Client: The target is a carrier domain-containing protein from Actinomycetes: MTTSASRTLTDTDFAALLHGVGLDRRRGPESWSTTFADLDLDSLARVELASRIKGRLGVEVEDRVTADSTPAEVLDLVNDLAGARAGLA

The starting antibody Fv is: VH: QVQLVQSGAEVKKPGASVKVSCKGSGYTFTDHIYHWVRQAPGQRLEWIGEIHPSVLIIKYNQKFKGRVTLTVDISASTAYMELSSLRSEDTAVYYCARRDPAKGLKLDIWGQGTLVTVSS VL: DVVMTQSPLSLPVTPGEPASISCRSSQSVTTFYGVSRLNWYLQKPGQSPQLLIYGASNRASGVPDRFSGSGSGTDFTLKISRVEAEDVGVYYCMQRTHDPITFGQGTKVEIK

The two are predicted to dock like this:
Amino acid sequence: MTTSASRTLTDTDFAALLHGVGLDRRRGPESWSTTFADLDLDSLARVELASRIKGRLGVEVEDRVTADSTPAEVLDLVNDLAGARAGLA
Amino acid sequence: QVQLVQSGAEVKKPGASVKVSCKGSGYTFTDHIYHWVRQAPGQRLEWIGEIHPSVLIIKYNQKFKGRVTLTVDISASTAYMELSSLRSEDTAVYYCARRDPAKGLKLDIWGQGTLVTVSS
Amino acid sequence: DVVMTQSPLSLPVTPGEPASISCRSSQSVTTFYGVSRLNWYLQKPGQSPQLLIYGASNRASGVPDRFSGSGSGTDFTLKISRVEAEDVGVYYCMQRTHDPITFGQGTKVEIK
Repeated sequence: MTTSASRTLTDTDFAALLHGVGLDRRRGPESWSTTFADLDLDSLARVELASRIKGRLGVEVEDRVTADSTPAEVLDLVNDLAGARAGLA
Repeated sequence: QVQLVQSGAEVKKPGASVKVSCKGSGYTFTDHIYHWVRQAPGQRLEWIGEIHPSVLIIKYNQKFKGRVTLTVDISASTAYMELSSLRSEDTAVYYCARRDPAKGLKLDIWGQGTLVTVSS
Repeated sequence: DVVMTQSPLSLPVTPGEPASISCRSSQSVTTFYGVSRLNWYLQKPGQSPQLLIYGASNRASGVPDRFSGSGSGTDFTLKISRVEAEDVGVYYCMQRTHDPITFGQGTKVEIK
């Protein structure tokens, strides 16, 4: 349920999701340009991330998030799918 | 090979409409988002809008004030841009480009461009 | 709309010499977590644009390592360490951090 009526994730919201699935808080800002494989976020972490995104925004991304994806790419994907739903004109 | 092939050049009078096609081949059409960008002579590139064929979601640059309509025909792997109420300043080369939304913002393949000339 | 301002607008270069192109945005295109949605495109004479750099600093597939991008916030730079004849054309920066997508004016690189 999206209680804030937000159609997109903020960077702060996404950071919280990443830490919730195991992203090490000590990693620097370059971590969002690093692959999930290199961040030590395995398939279980990626599935959990996708599940939390679905729960918050109703957006299905599990099939598109791979070991070679980066957090920045996943955020862009989520916000493209969520924001595009809101952007019909 | 992966490519986007656009329809041919058009000459139009002010007040008419034009519809440009952009056919994708060599990949799964619905896995990508299609952008339209134009370039008037001697001017910078200008974003028109984007269409998400798998979720039927469309986003427009407000500058075009409802004059543009983006559509897709999934069975033909083709995206379309229609611009109505044409003016002389709409004379430009119109490009389509694709991106994989899972791979960030990379307009990696562009069509060859379609020249639309609006003259009285 | 976010205004993207490039300098120089015209850049004549001698083959083998470095080139540097600046792109400045009217608002930050870098997020709190350091993500810059800033791309560079090259439009060679008579061709459609092609992607060179995405995310401010990442080379697209097949782009030679003589091209590099850097910067954050409102200030970004594209560098070519040794210009070759095939590098002529117009270079554009583009941002997507803010709607709508906007491009710089372009920088025409030509051999002198």

Consultant: All structures and binding changes here are computed predictions, unconfirmed by measurement.

Client: Numbering each chain sequentially, with H: for heavy, L: for light and no prefix for the target, what does L:T97F do?

Consultant: L:Thr97, in CDR-L3, has no steady target contact. Computed binding goes down with the swap. The mutant cannot be placed reliably, so contacts offer no explanation.

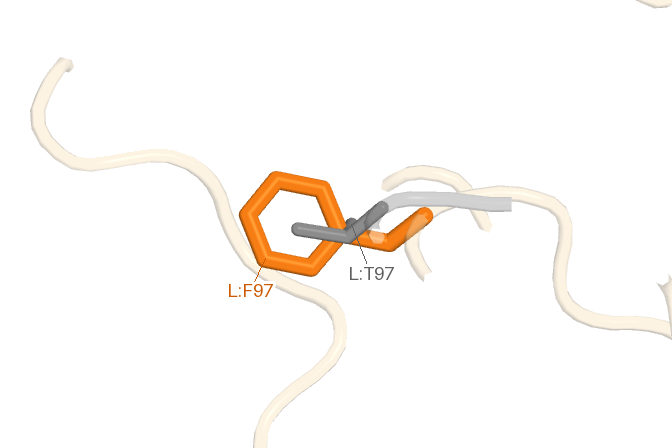
L:T97F, with no target residue near enough to draw; close-ups show old side chains gray, new ones orange and target residues blue. In every panel, a dashed line is a polar contact in that particular model; the description keeps to bonds found in a majority of the models.

Client: What about L:T31K with L:V35Y?

Consultant: In CDR-L1, L:Thr31 hydrogen-bonds to Asp11, and L:Val35 rests against Trp32 and Ala72. Computed binding goes down. The binding geometry is uncertain, but either larger side chain might crowd this patch.

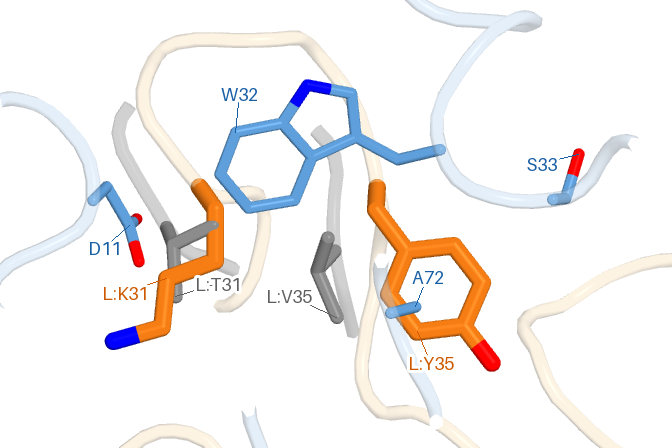
L:V35Y and L:T31K with Asp11, Trp32, Ser33 and Ala72.

Client: And H:I57S with H:A102S?

Consultant: H:Ile57 in CDR-H2 touches Ala84, while H:Ala102 in CDR-H3 meets Arg64 and Leu77. The pair sends computed binding down, with no dependable structure. Polar serines may suit these packing roles poorly.

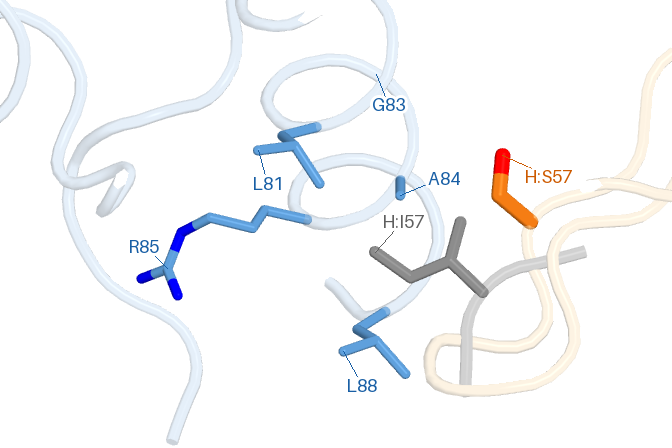
H:I57S with Leu81, Gly83, Ala84, Arg85 and Leu88.

Client: How does H:P101L fare?

Consultant: H:Pro101, in CDR-H3, lies against Leu77. Computed binding goes up, and this mutant becomes the parent sequence. Leucine reaches Arg64, Leu77 and Leu81, probably burying more nonpolar surface. Arg64 trades its salt bridge with H:Asp100 for one with H:Asp31 and leaves H:Ala102, while H:Lys103 gains contacts with Glu73 and the Asp68 backbone.

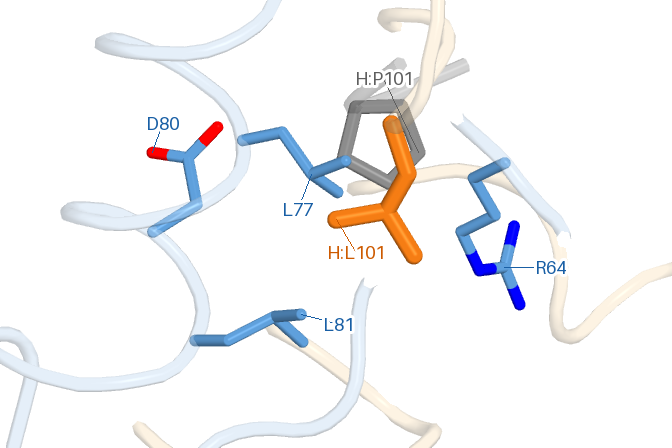
H:P101L with Arg64, Leu77, Asp80 and Leu81.

Client: What happens with H:D31Y and L:Y33F?

Consultant: H:Asp31, in CDR-H1, pairs with Arg64, and L:Tyr33, in CDR-L1, touches Asp11, Ala15 and Trp32. Computed binding goes down sharply. No reliable complex emerges; the lost charge, the lost hydroxyl or both could be responsible.

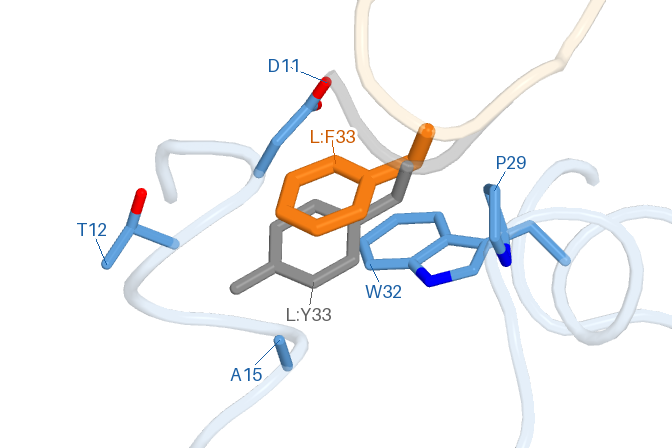
L:Y33F with Asp11, Thr12, Ala15, Pro29 and Trp32.

Client: And H:L101V, L:T31S and L:Y33F together?

Consultant: H:Leu101 contacts Arg64, Leu77 and Leu81, L:Thr31 hydrogen-bonds to Asp11, and L:Tyr33 meets Asp11, Ala15 and Trp32. Computed binding goes far down, leaving the geometry unresolved. Each swap trims a contacting side chain, which may loosen the fit.

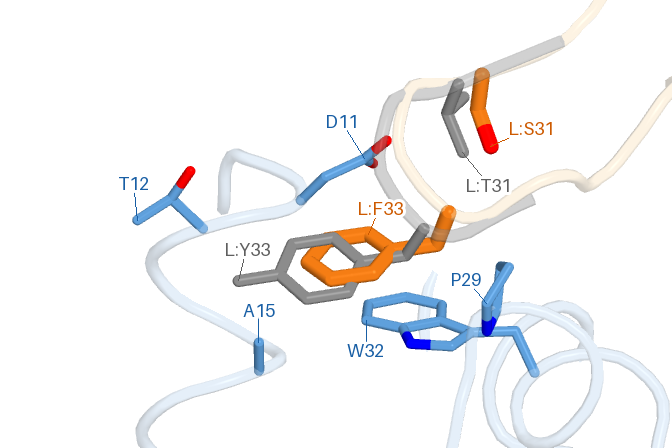
L:Y33F and L:T31S with Asp11, Thr12, Ala15, Pro29 and Trp32.

Client: What of H:I58T with L:R37Y?

Consultant: H:Ile58, in CDR-H2, makes no lasting contact; L:Arg37, in CDR-L1, forms a salt bridge with Asp76. Computed binding goes up greatly, and both swaps enter the parent sequence. H:Thr58 stays off the target, while L:Tyr37 lies against Asp76. L:Phe32 gains Asp11 and Trp32, and L:Tyr33 leaves Asp11 and takes over Ala72 from L:Val35. A better-seated CDR-L1 may outweigh the lost salt bridge, though neither swap is tested alone.

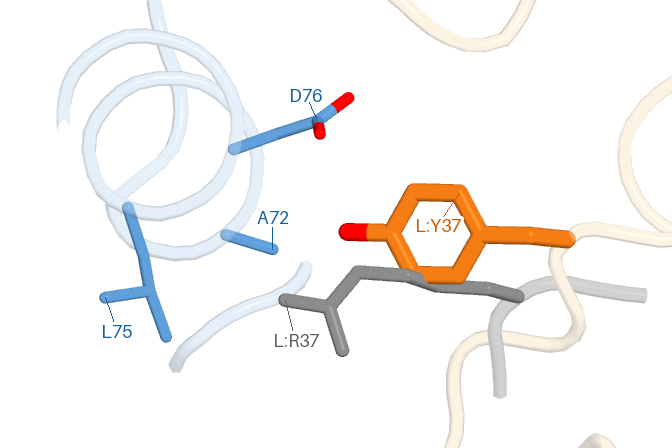
L:R37Y with Ala72, Leu75 and Asp76.

Client: What does H:L105V do?

Consultant: H:Leu105, in CDR-H3, only grazes Asp76. Computed binding goes down. Valine grazes it too, so the contacts don't explain the drop.

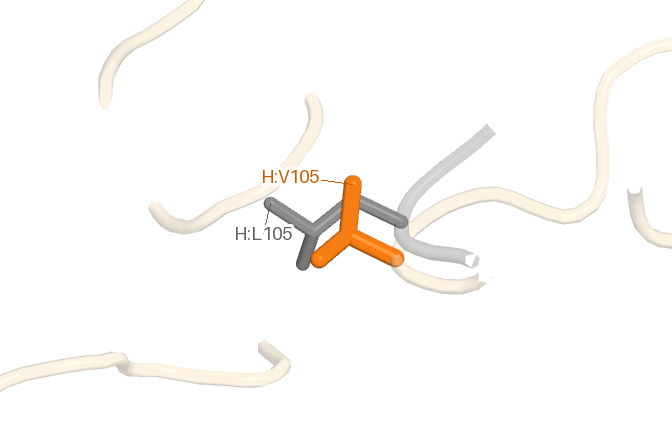
H:L105V, with no target residue near enough to draw.

Client: How about H:R99D, H:L101E and L:R96Y?

Consultant: H:Arg99 in CDR-H3 pairs with Asp80, L:Arg96 in CDR-L3 pairs with Asp76, and H:Leu101 touches Arg64 and Leu77. Computed binding goes down steeply. There is no trustworthy pose, but removing positive charges and adding negative ones beside an acidic helix probably causes repulsion.

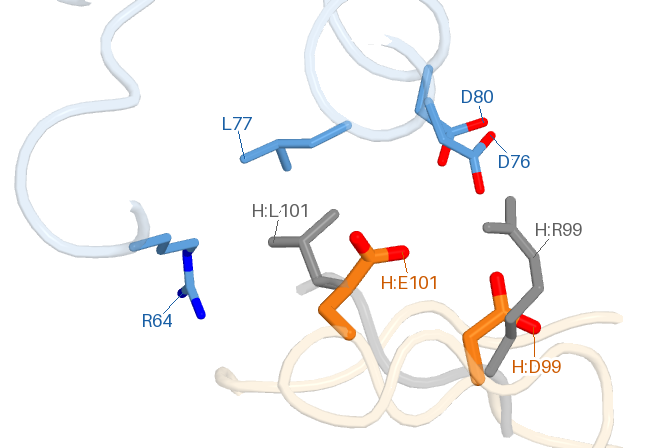
H:L101E and H:R99D, overlaid on the parent's pose, with Arg64, Asp76, Leu77 and Asp80.

Client: And L:Y33F with L:Y37K?

Consultant: L:Tyr33 now sits among Pro29, Trp32, Ala72 and Leu75, with L:Tyr37 against Asp76. Computed binding goes down a long way. Lysine restores a salt bridge to Asp76, but L:Phe33 shifts to Asp11, Ala15 and Trp32, and L:Phe32 loses Trp32. This resembles the earlier loop arrangement, suggesting that seating matters more here than charge pairing.

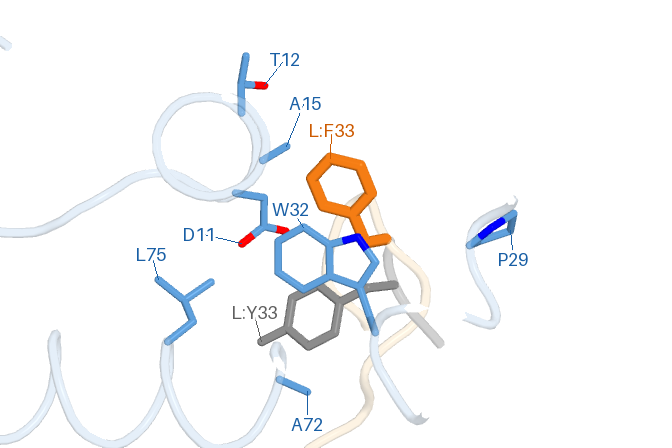
L:Y33F with Asp11, Ala15, Pro29, Trp32, Ala72 and Leu75.

Client: What comes of H:H52N with L:F32S?

Consultant: H:His52, in CDR-H2, has no steady contact at this stage; L:Phe32 touches Asp11, Pro29 and Trp32. Computed binding goes up, so the parent sequence takes both. H:Asn52 hydrogen-bonds to the Asp80 backbone, L:Ser32 hydrogen-bonds to Asp11, and H:Leu101 gains Asp80. Either new hydrogen bond could contribute.

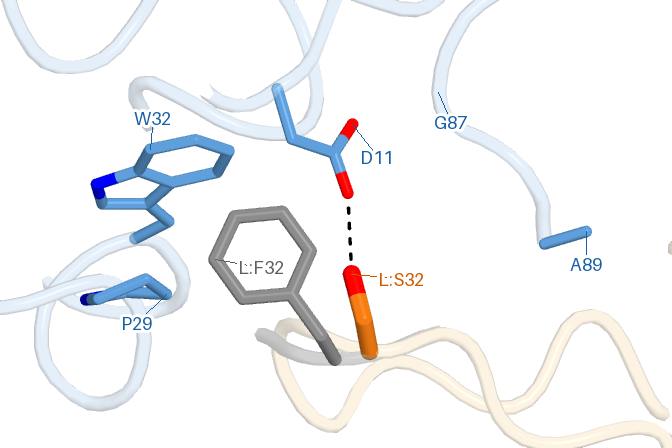
L:F32S with Asp11, Pro29, Trp32, Gly87 and Ala89.

Client: What does L:T97F do in this background?

Consultant: L:Thr97 now brushes Leu88. Computed binding is about unchanged, and the parent sequence stays. Phenylalanine meets Ala86 and Gly87, and hydrogen bonds form from the H:Thr30 backbone to Arg64 and from L:Tyr37 to Asp76. Losing the H:Asn52 bond to Asp80 may cancel those gains.

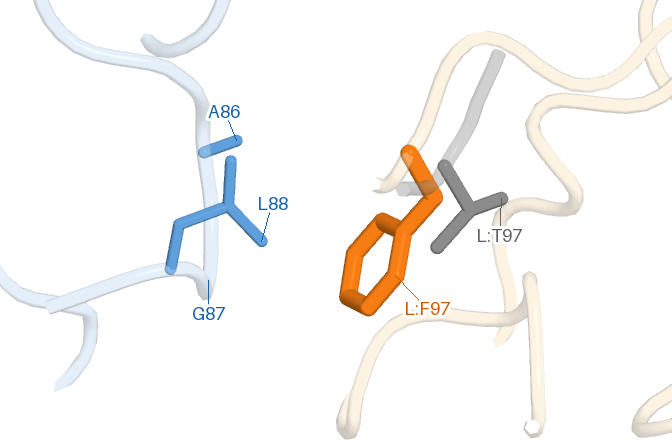
L:T97F with Ala86, Gly87 and Leu88.

Client: And H:S54E, L:T97Y and L:H98Q?

Consultant: H:Ser54, in CDR-H2, skims Leu81; in CDR-L3, L:Thr97 brushes Leu88 and L:His98 has no stable partner. Up goes computed binding, and all three join the parent sequence. H:Glu54 forms a salt bridge with Arg64 and leans on Leu81. L:Tyr97 covers Ala86 and Gly87, bonding backbone to backbone with Gly87, while L:Gln98 makes only glancing contact. Hydrogen bonds also link H:Thr30 to Arg64, H:Lys59 to Gly83 and L:Tyr37 to Asp76. The added charge pair and a closer hold on the target's tail plausibly both help.

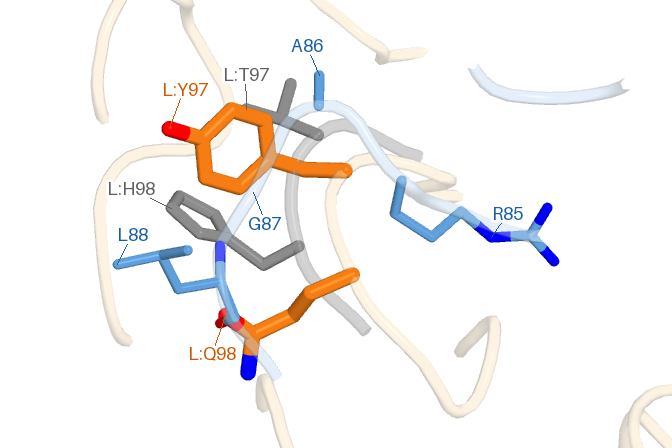
L:T97Y and L:H98Q with Arg85, Ala86, Gly87 and Leu88.

Client: What about H:L101V with L:Y97F?

Consultant: H:Leu101 touches Arg64, Leu77 and Asp80, and L:Tyr97 lies along Ala86 and Gly87. Computed binding goes down heavily, without a credible pose. Valine may be too short, which fits both mutants carrying it, although both also lose a tyrosine hydroxyl.

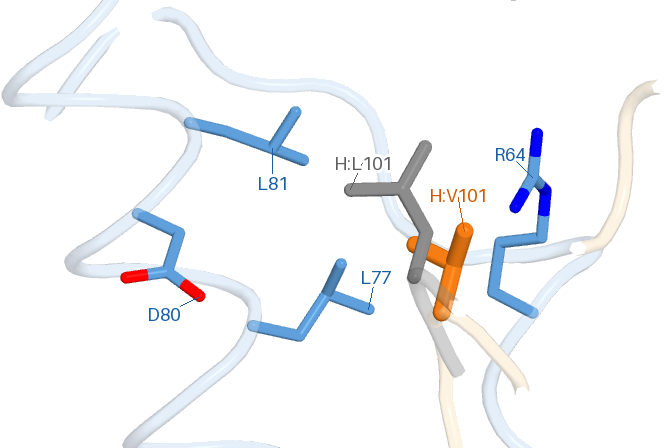
H:L101V with Arg64, Leu77, Asp80 and Leu81.

Client: How does L:T31N fare?

Consultant: L:Thr31 now has just a light touch on Ala86. Computed binding goes far down. Asparagine finds no steady partner, and the hydrogen bonds from L:Ser32, H:Thr30 and H:Lys59 disappear. Threonine may support the loop's shape, consistent with the drops in the lysine and serine mutants.

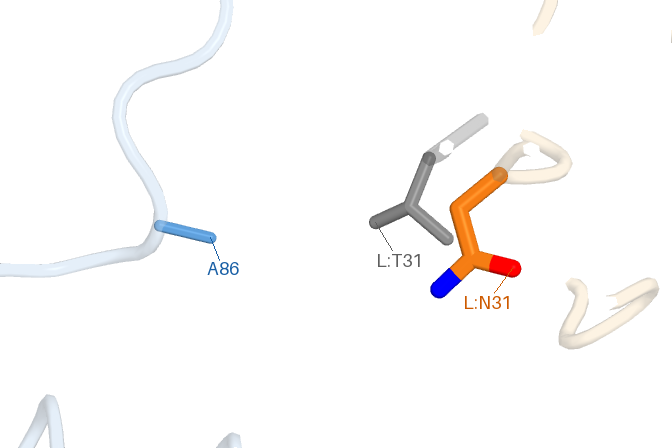
L:T31N with Ala86.

Client: And L:Y33V?

Consultant: L:Tyr33 nestles among Asp11, Pro29, Trp32, Ala72 and Leu75. The swap drives computed binding sharply down. Its placement is uncertain, but valine probably cannot span this largely nonpolar patch.

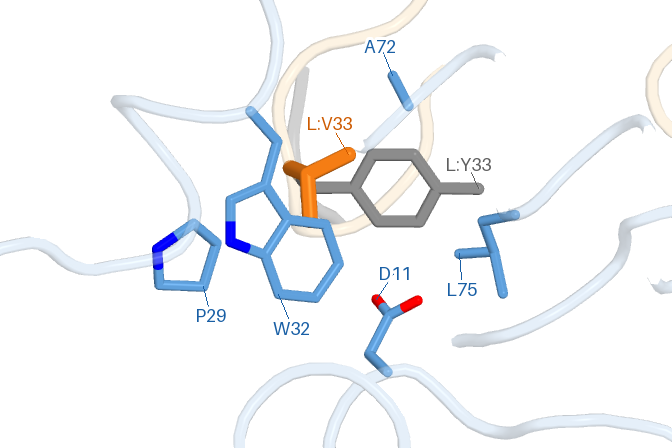
L:Y33V with Asp11, Pro29, Trp32, Ala72 and Leu75.

Client: What does H:A102V do?

Consultant: H:Ala102 lightly contacts Arg64 and Glu73. Computed binding goes down. Valine presses on Arg64, but H:Leu101 loses Asp80 and L:Arg96 loses its packing against Arg85, so the added bulk may nudge the interface out of position.

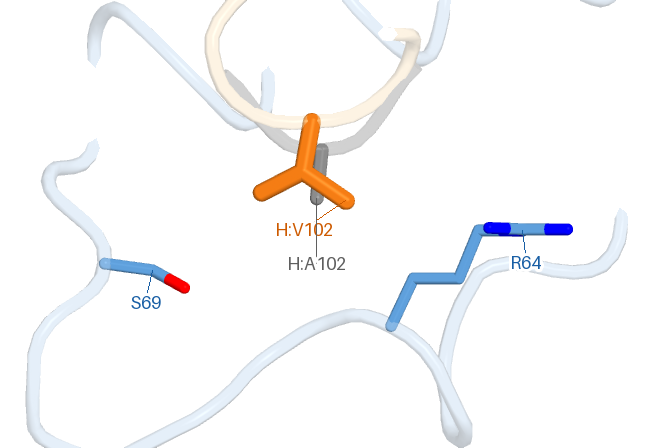
H:A102V with Arg64 and Ser69.

Client: And H:E50A with L:Y33H?

Consultant: H:Glu50, in CDR-H2, sits near the like-charged Asp80 but pairs with Arg85; L:Tyr33 occupies its patch around Trp32. Computed binding goes down steeply, and the complex is poorly defined. Losing the salt bridge, or using a smaller, more polar ring, may outweigh any relief of repulsion.

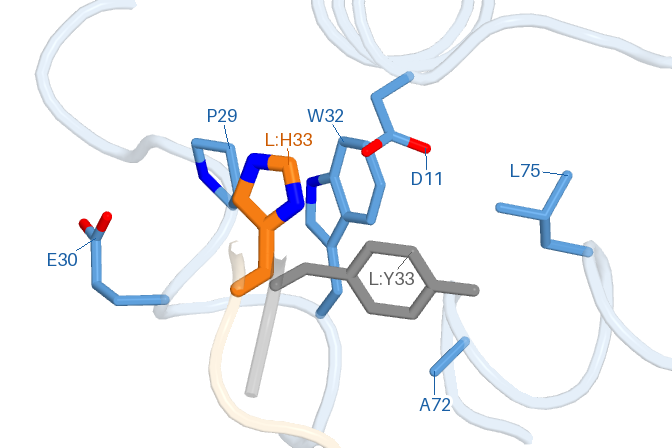
L:Y33H, overlaid on the parent's pose, with Asp11, Pro29, Glu30, Trp32, Ala72 and Leu75.

Client: Which design ranks highest overall?

Consultant: The one carrying H:H52N, H:S54E, H:I58T, H:P101L, L:F32S, L:R37Y, L:T97Y and L:H98Q. Its computed binding is far above the start's, and its interface is confidently predicted: VH: QVQLVQSGAEVKKPGASVKVSCKGSGYTFTDHIYHWVRQAPGQRLEWIGEINPEVLITKYNQKFKGRVTLTVDISASTAYMELSSLRSEDTAVYYCARRDLAKGLKLDIWGQGTLVTVSS VL: DVVMTQSPLSLPVTPGEPASISCRSSQSVTTSYGVSYLNWYLQKPGQSPQLLIYGASNRASGVPDRFSGSGSGTDFTLKISRVEAEDVGVYYCMQRYQDPITFGQGTKVEIK

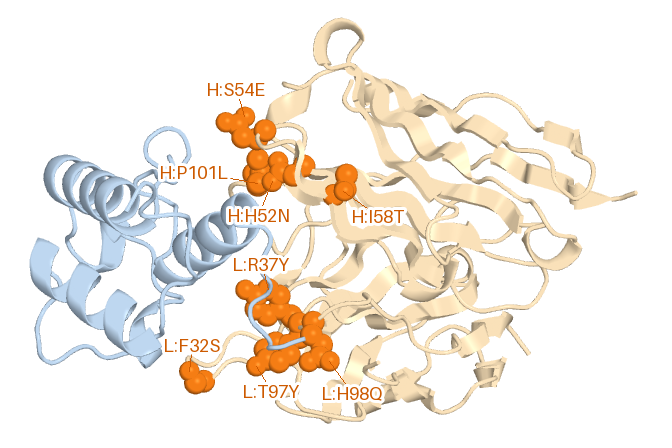
The final complex, with the target pale blue, the binder pale orange and side chains differing from the start as orange spheres.

Client: What does this target want from a binder?

Consultant: The predictions favor leucine at H:101 against Leu77, tyrosine at L:33 in the patch around Trp32, and tyrosine at L:37 on Asp76. Around this packing they favor complementary charges: H:Arg99 and L:Arg96 at Asp80 and Asp76, H:Lys103 at Glu73, H:Asp31 and H:Glu54 at Arg64, and H:Glu50 and L:Asp99 at Arg85. Small polar residues at H:52 and L:32 supply hydrogen bonds, and L:Tyr97 holds the tail. Among the retained swaps, only H:P101L is shown to raise computed binding alone.

The predictions disfavor replacing L:Tyr33 or L:Thr31, shortening H:Leu105 and enlarging H:Ala102. On the evidence of combined swaps, they also argue against valine at H:101 and against adding acidic side chains facing Asp76 and Asp80.